The target is a DUF448 domain-containing protein from Desulfobulbus, possibly a single domain of it: MKRGHVPLRTCRGCGSRRPQKELQRLVYRQGILVESEKGMGRAVYCCRSMMCWKRLQKNKKILKRAFRLQG

The starting binder is a nanobody: QGQLVESGGGLVQPGGSLRLSCADAGSDFSDSIMAWYRQAPGKERELVARIFYDGDTDYADFVKGRFTISRDNAKSTLYLQMNSLKPEDTAMYYCARFSFSPRKIKLYWGQGTRVTVSA

The two are predicted to dock like this:
Amino acid sequence: MKRGHVPLRTCRGCGSRRPQKELQRLVYRQGILVESEKGMGRAVYCCRSMMCWKRLQKNKKILKRAFRLQG
Amino acid sequence: QGQLVESGGGLVQPGGSLRLSCADAGSDFSDSIMAWYRQAPGKERELVARIFYDGDTDYADFVKGRFTISRDNAKSTLYLQMNSLKPEDTAMYYCARFSFSPRKIKLYWGQGTRVTVSA
């Protein structure tokens, strides 16, 4: 019997769809994205790649929409 | 591991200036996001300024052009030039480094340097 089905999520750095467990789950805390492997609430997902991480950290539009930020 | 060491804090009169430095012994300084945070007694730690790996900067609204964050990748050092200081800028100032890691994003804090703005 198969154990667990991991949903696909979109990496917000490169746009690829991957199993959620292969991605970093990031939440917005005190002006920055930090990793949160567990929990409920708003999050974005990112490949475990420096390039994707760098691209996401600079994507103001996605971050503002995902976390309902003003400014 | 104490890889971030702040310096340059002190006592200054309103309207004065200070330059904070943060020496980073870590090997990934150039690829990291660096930031200054501050915490006044009884308050939550708050972002003051951050500088990205490509040199782009963001500032908290309360900075209003008074502070300038910069980095020197050759020296692995982060700076905060603080001008036109006000009593409400009194706080412990912390250097922070946000580094990518395939397994876990790394967040490092310094010990802090105290800034007191008082007549």
């Amino acid at each position: 019997m198969k154990r667990g089905h991991v949903p696909l999520r979109t990496c917000r750095g490169c746009g690829s769809r991957r199993p959620q467990k292969e991605l970093q789950r990031l939440v917005y805390r005190q002006g920055i994205l930090v990793e949160s492997e567990k929990g409920m609430g708003r999050a974005v997902y990112c490949c475990r790649s420096m390039m994707c991480w760098k691209r996401l950290q600079k994507n103001k539009k996605i971050l503002k929409r995902a976390f309902r930020l003003q400014g | 591991q104490g890889q971030l060491v702040e310096s340059g804090g002190g006592l200054v009169q309103p309207g004065g200036s200070l330059r904070l430095s943060c020496a980073d012994a870590g090997s990934d300084f150039s690829d990291s996001i660096m930031a200054w945070y501050r915490q006044a007694p009884g308050k939550e730690r708050e972002l003051v300024a951050r500088i990205f790996y490509d040199g782009d900067t963001d500032y908290a609204d309360f900075v209003k052009g008074r502070f300038t964050i910069s980095r020197d990748n050759a020296k692995s050092t982060l700076y905060l030039q603080m001008n036109s200081l006000k009593p409400e800028d009194t706080a412990m100032y912390y250097c922070a480094r946000f580094s990518f890691s395939p397994r876990k994003i790394k967040l490092y804090w310094g010990q802090g340097t105290r800034v007191t703005v008082s007549a």

Numbering runs sequentially along each chain and follows no antibody scheme. All structures and binding verdicts here are computed, and none has been tested by experiment.

The site includes a target helix bearing M50, W53, K54, Q57 and K58. The binder meets it with I33 in CDR1 and F52 and Y53 in CDR2, while its acidic D31, D54 and D56 pair with the lysines. In CDR3, binder F100 lies against target R48, S49, M50 and W53, and binder F98 and I105 reach the neighbouring strands. Framework residues Y37 and R45 hydrogen-bond to target Q30. Each mutant is compared with the parent, meaning the best design so far.

Problem: Would replacing the parent with the F100->L, R103->G, K104->R, I105->V mutant improve our hit?

Solution: No, it is a predicted setback. Binder F100 and I105 both lean on target W53, so shrinking them may loosen the fit. The mutant cannot be placed reliably, so its contacts are unknown.

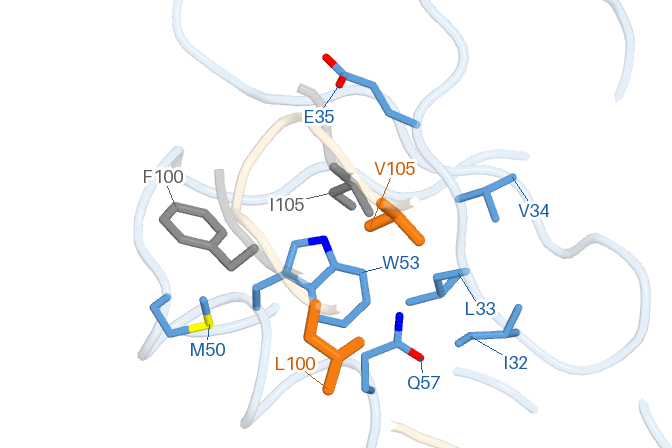
Binder I105->V and F100->L near target E35, M50 and W53, with old side chains gray, new ones orange and target residues blue. Here and below, any dashes link polar atoms that lie close in one sampled model; the text goes by what most predictions agree on, which may be fewer bonds.

Problem: How would you characterise the effect of R50->G, Y53->V, F100->Y and I105->V on binding?

Solution: Very unfavourable: predicted binding suffers badly. In the parent, R50 hydrogen-bonds to the backbone of target G31, and Y53 covers target W53, K54 and K58. No trustworthy binding mode emerges for the mutant, perhaps because glycine and valine cannot reach as far.

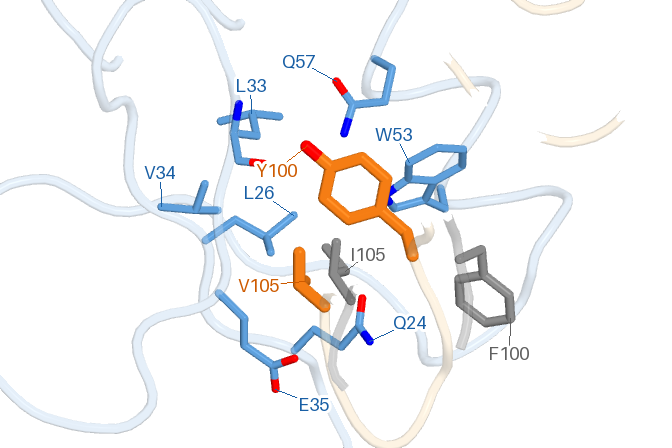
Binder F100->Y and I105->V, overlaid on the parent's pose, near target Q24, L26 and W53.

Problem: What happens to binding if we go with D31->E, F52->Q and F100->M?

Solution: It is predicted to weaken. The mutant gives up rings that rest on the target helix and lengthens the acid paired with target K54. Any of these could matter, and its placement is too uncertain to tell.

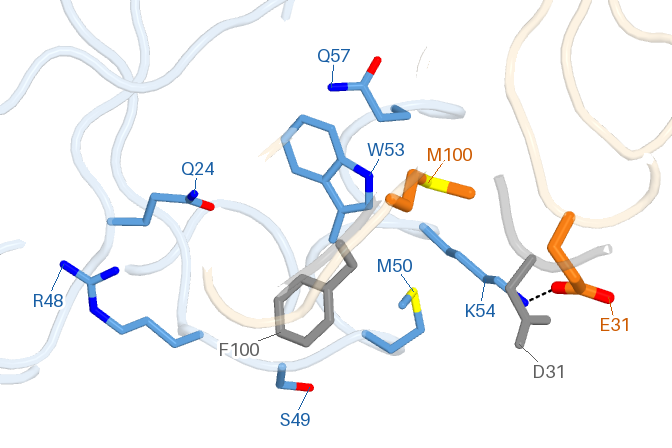
Binder F100->M and D31->E near target M50, W53 and K54.

Problem: Judge the Y53->W, F100->W mutant: does binding drop?

Solution: No, modelled binding holds steady, and the parent stays. Binder W100 meets the same target residues as F100. Binder W53 still lies against target K54 and K58, but loses tyrosine's contact with target W53 and its hydrogen bond to the K54 backbone. Together, the larger rings bring no net gain.

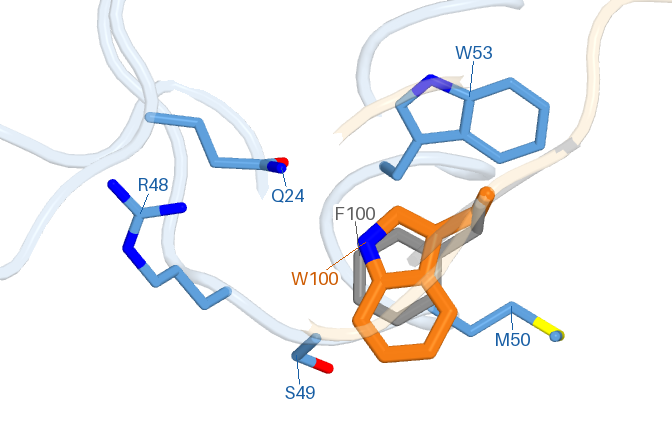
Binder F100->W near target R48, S49, M50 and W53.

Problem: Consider D31->E, D54->W, F100->V and K104->D. Do they raise, lower or preserve binding?

Solution: They lower predicted binding sharply, leaving no dependable complex. Tryptophan cannot replace the salt bridge from binder D54 to target K58, and valine offers much less surface than F100, so both are plausible costs.

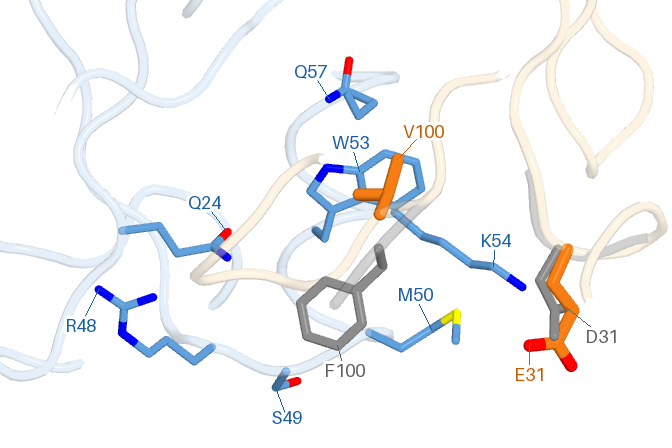
Binder F100->V and D31->E, overlaid on the parent's pose, near target M50, W53 and K54.

Problem: Would trading the parent for the D56->Y, F98->P, S101->G, R103->K mutant improve our hit?

Solution: No, a large setback is predicted, with no clear docking position. The acid at binder 56 that pairs with target K58 is gone, as is the ring against target I32. Rigid proline and flexible glycine may also reshape CDR3.

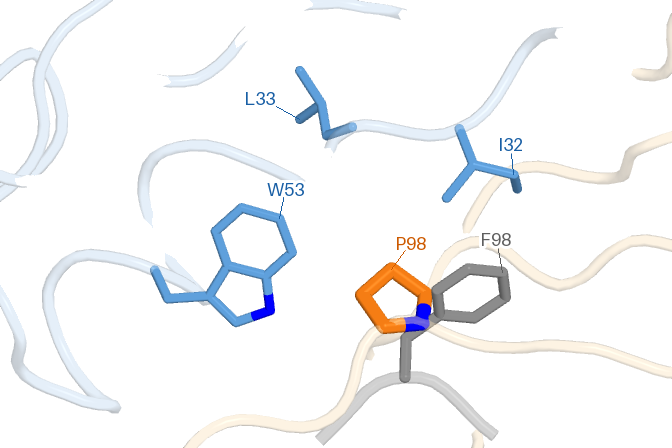
Binder F98->P near target I32, L33 and W53.

Problem: What is the effect of F52->D, F98->N and P102->R on binding?

Solution: Favourable: predicted binding improves, and this mutant becomes the parent. Where binder F52 lay against target Q57 and K58, D52 forms a salt bridge with K58, which may suit this lysine-rich helix. Binder N98 only grazes target I32 and its surroundings, and R102 loses proline's backbone hydrogen bond to target R48.

Elsewhere, binder R50 shifts its hydrogen bonding from target G31 to Q57, and binder L47 reaches target F67, while binder R103 and I105 lose backbone bonds. No single swap can take the credit.

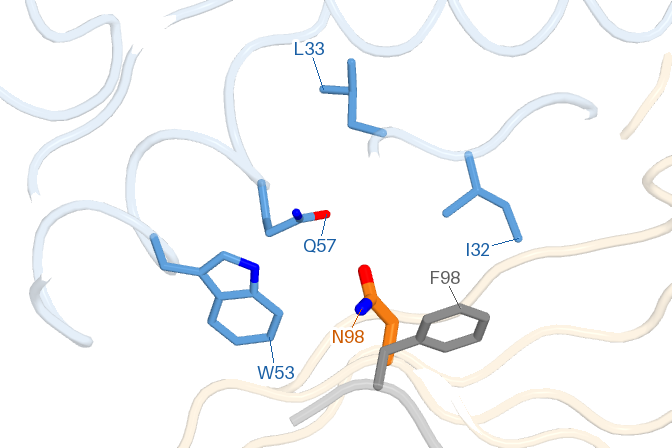
Binder F98->N near target I32, L33, W53 and Q57.

Problem: What happens to binding with D28->T, Y53->W, R103->G and I105->T?

Solution: It is predicted to improve, and all four swaps carry forward. Binder T105 keeps isoleucine's contact with target L26 and adds side-chain hydrogen bonds to target Q24 and W53, plus backbone bonds to Q24 and E35. Threonine's methyl and hydroxyl seem to suit this partly polar spot.

Binder W53 loses tyrosine's hydrogen bond but spreads onto target W53 and Q57. Binder G103 bonds to target R48 through its backbone, where arginine simply rested against it. Position 28 makes no lasting contact either way.

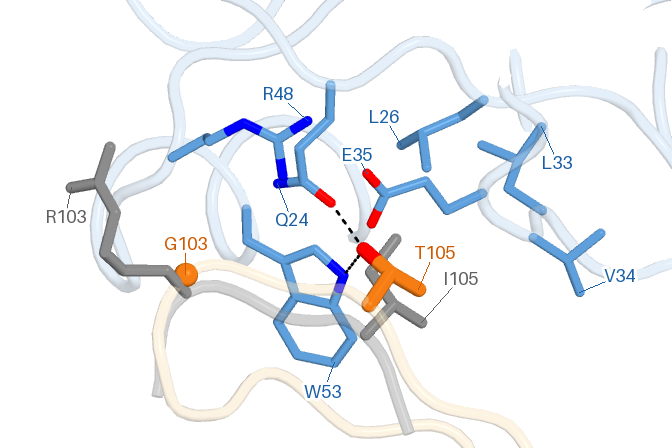
Binder I105->T and R103->G near target Q24, L26, E35, R48 and W53.

Problem: Judge the I33->F, W53->Q, D58->W, K104->W mutant: does binding drop?

Solution: Yes, predicted binding drops. Binder F33 adds contact with target K58, and W104 settles against target E35 and R48. However, binder Q53 retains only target K54, and W58 forfeits the salt bridge to target K60. The losses appear to outweigh the gains.

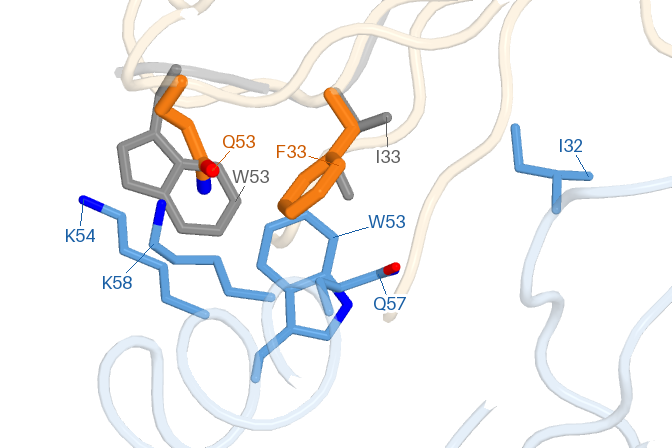
Binder I33->F and W53->Q near target W53, K54, Q57 and K58.

Problem: Consider D31->L, D56->F and N98->W. Do they raise, lower or preserve binding?

Solution: They lower computed binding greatly, and the mutant finds no convincing fit. Hydrophobic residues replace the acids paired with target K54 and K58. Tryptophan may also crowd the place where binder N98 now hydrogen-bonds to target Q57.

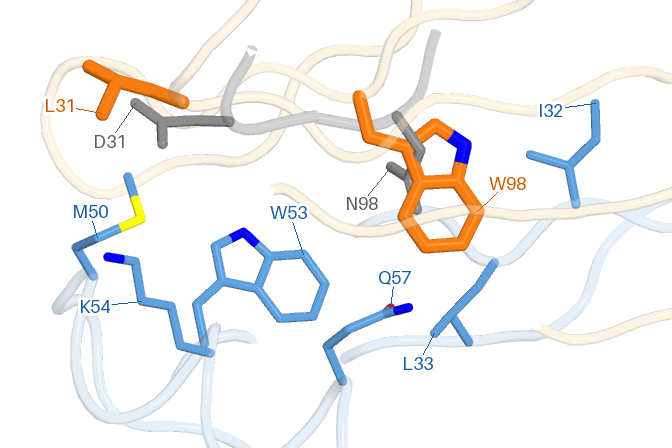
Binder N98->W and D31->L near target I32, K54 and Q57.

Problem: Would the D52->A, N98->T, F100->P mutant be a better hit than the parent?

Solution: No, it is a major predicted setback. Binder A52 loses the salt bridge to target K58, and T98 keeps target I32 but loses the bond to Q57. Binder P100 holds target M50 and W53 while letting go of Q24, R48 and S49, and it may distort the loop too.

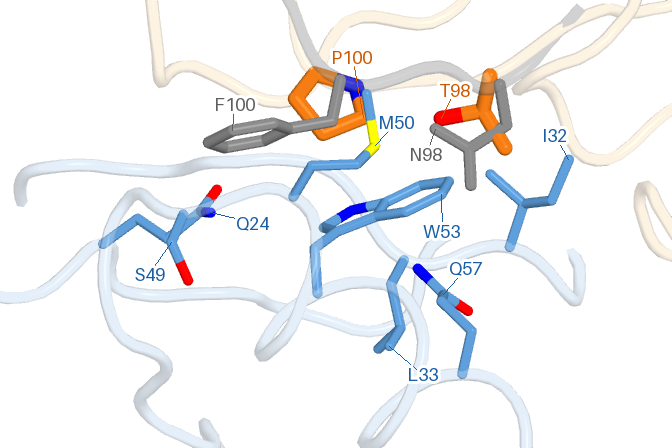
Binder F100->P and N98->T near target I32, M50, W53 and Q57.

Problem: How would you characterise the effect of D52->F, W53->Y and F100->I?

Solution: Unfavourable: modelled binding suffers. Binder F52 finds target Q57, K60 and L63, but the salt bridges from binder 52 and 54 to target K58 disappear. Binder Y53 no longer reaches target W53, and I100 misses target Q24. New backbone hydrogen bonds apparently fail to compensate.

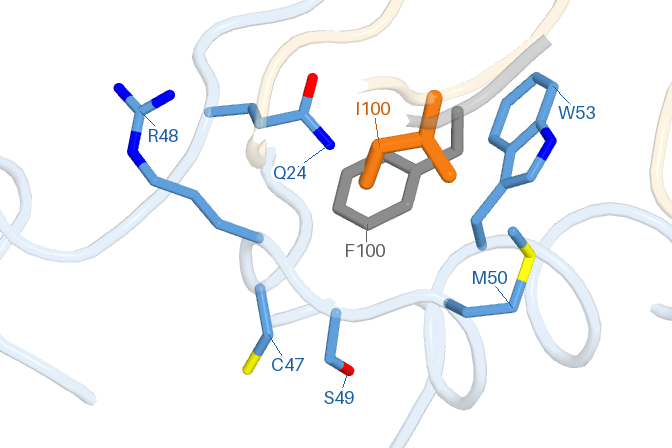
Binder F100->I near target Q24, R48, M50 and W53.

Problem: What happens if we go with I33->V, N98->Q, F100->L and T105->V?

Solution: Binding is expected to weaken. Binder V33 keeps its partners, and Q98 bonds to the backbone of target L33 in place of Q57. Binder L100 loses target Q24 and R48. Binder V105 resembles threonine in shape but lacks the hydroxyl, and the hydrogen bonds there vanish, a likely part of the cost.

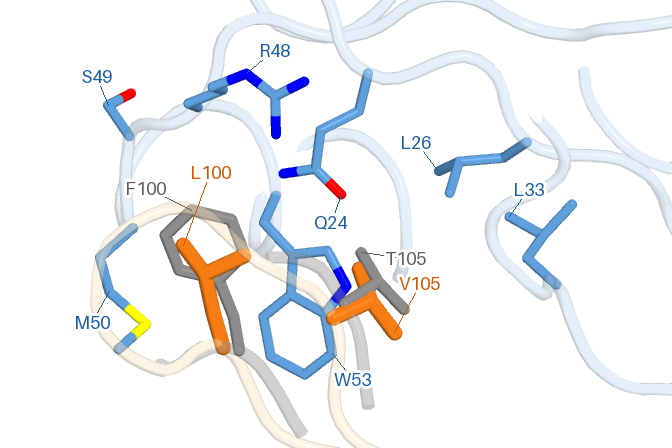
Binder F100->L and T105->V near target Q24, L26, R48 and W53.

Problem: Judge the R50->H, W53->S, Y59->F, N98->D mutant: does binding drop?

Solution: Yes, it drops steeply in the prediction, and the new contacts cannot be read reliably. Serine probably cannot cover the target helix as binder W53 does, and binder D98 would bring a charge beside hydrophobic target I32. The contact of binder R50 with target L63 is also at risk.

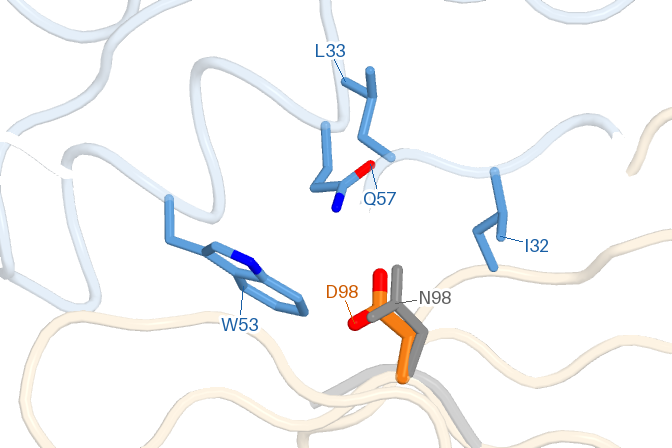
Binder N98->D, overlaid on the parent's pose, near target I32, L33 and Q57.

Problem: Consider D52->G and S101->V. Do they raise, lower or preserve binding?

Solution: They raise predicted binding, and this mutant becomes the parent. The contacts do not explain why: binder G52 gives up the salt bridge to target K58, and position 101 has no stable partner before or after. A change in loop shape is one possibility.

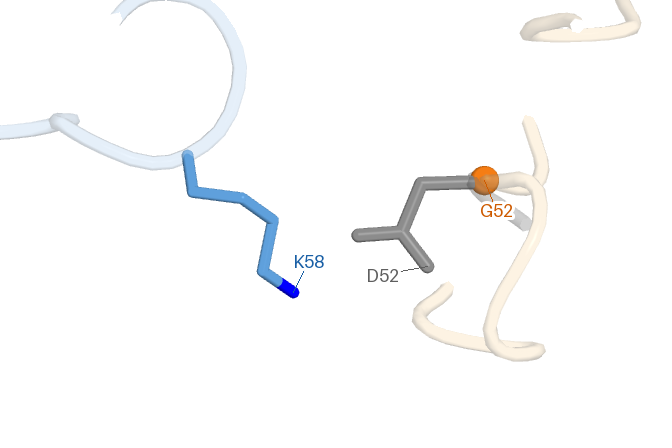
Binder D52->G near target K58.

Problem: Would replacing the parent with the D31->E, F100->L, G103->V mutant improve our hit?

Solution: No, a setback is predicted. Binder E31 keeps the salt bridge to target K54 but loses M50, and L100 again falls short of target Q24 and R48. Binder V103 keeps its backbone bond to target R48 and adds packing there, apparently too little to make up the difference.

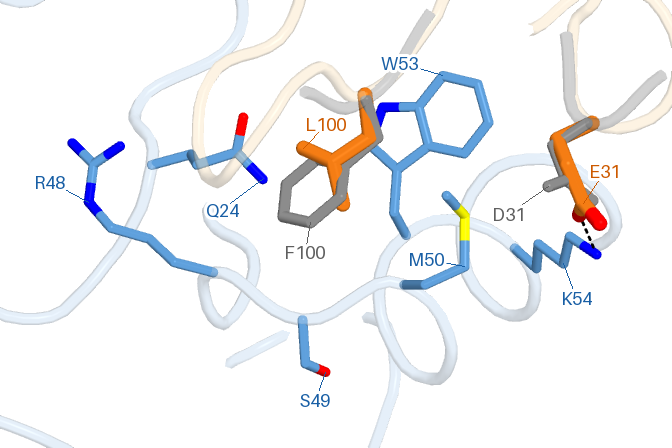
Binder F100->L and D31->E near target Q24, R48, M50 and K54.

Problem: What is the effect of D58->I, S99->D, F100->L and K104->E on binding?

Solution: Neutral: predicted binding is about the same, so the parent stays. Binder I58 trades the salt bridge to target K60 for contact with target F67, while D99 and E104 only skim the surface. Binder L100 loses the same contacts as before. Gains elsewhere, including binder L47 against target F67, may offset the losses.

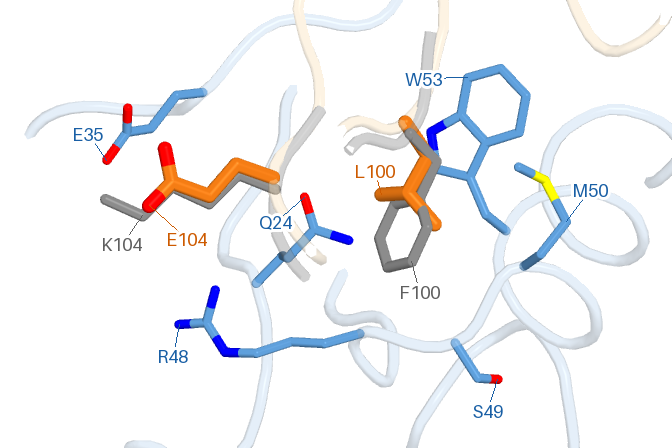
Binder F100->L and K104->E near target Q24, E35, R48 and W53.

Problem: What happens to binding with W53->Y and T105->I?

Solution: It gets weaker in the prediction. Both swaps restore starting residues. Binder Y53 loses target W53, though its backbone bonds to target Q57. Binder I105 packs more widely but cannot make threonine's side-chain hydrogen bonds, and binder D54 and D58 lose their salt bridges. This supports binder W53 and T105 as a pair without separating their contributions.

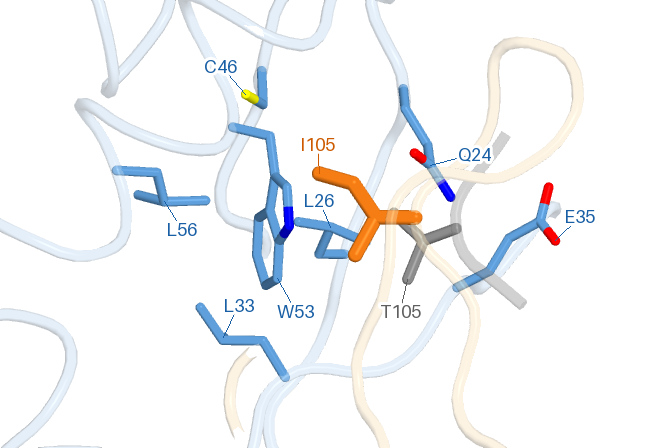
Binder T105->I near target Q24, L26, C46 and W53.

The best design overall is the parent that emerges from D52->G and S101->V: QGQLVESGGGLVQPGGSLRLSCADAGSTFSDSIMAWYRQAPGKERELVARIGWDGDTDYADFVKGRFTISRDNAKSTLYLQMNSLKPEDTAMYYCARNSFVRGKTKLYWGQGTRVTVSA

Relative to the start, it carries D28->T, F52->G, Y53->W, F98->N, S101->V, P102->R, R103->G and I105->T. Its predicted binding is far better, with moderate confidence in the modelled interface.

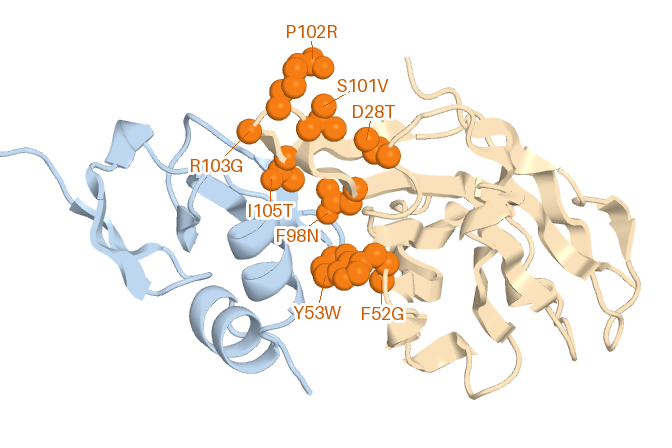
The whole final complex, with the target pale blue, the binder pale orange and side chains that differ from the start as orange spheres.

Against this target, the predictions favour aromatic cover flanked by acids. Binder W53 spans target W53, K54, Q57 and K58, and binder F100 reaches target Q24, R48, S49, M50 and W53. Binder aspartates at 31, 54, 56 and 58 meet target K54, K58 and K60, although an acid at 52 appears dispensable and isoleucine at 58 is tolerated in one combination.

Along the target's strands, the predictions favour small polar side chains: binder N98 bonds to target L33 and Q57, and T105 to target Q24, E35 and W53. Around them, binder G103 offers its backbone to target R48, L107 covers target I32 and V34, and Y37 and R45 hold target Q30.

The predictions disfavour mutants that put a small or non-aromatic residue at binder 53, replace the acids at 31, 54 or 56 with bulky uncharged groups, remove the hydroxyl at 105, or put proline at 98 or 100. Mutants lacking a ring at 100 at best break even. Because the swaps come in groups, these are patterns across mutants, and the share of each residue remains an inference.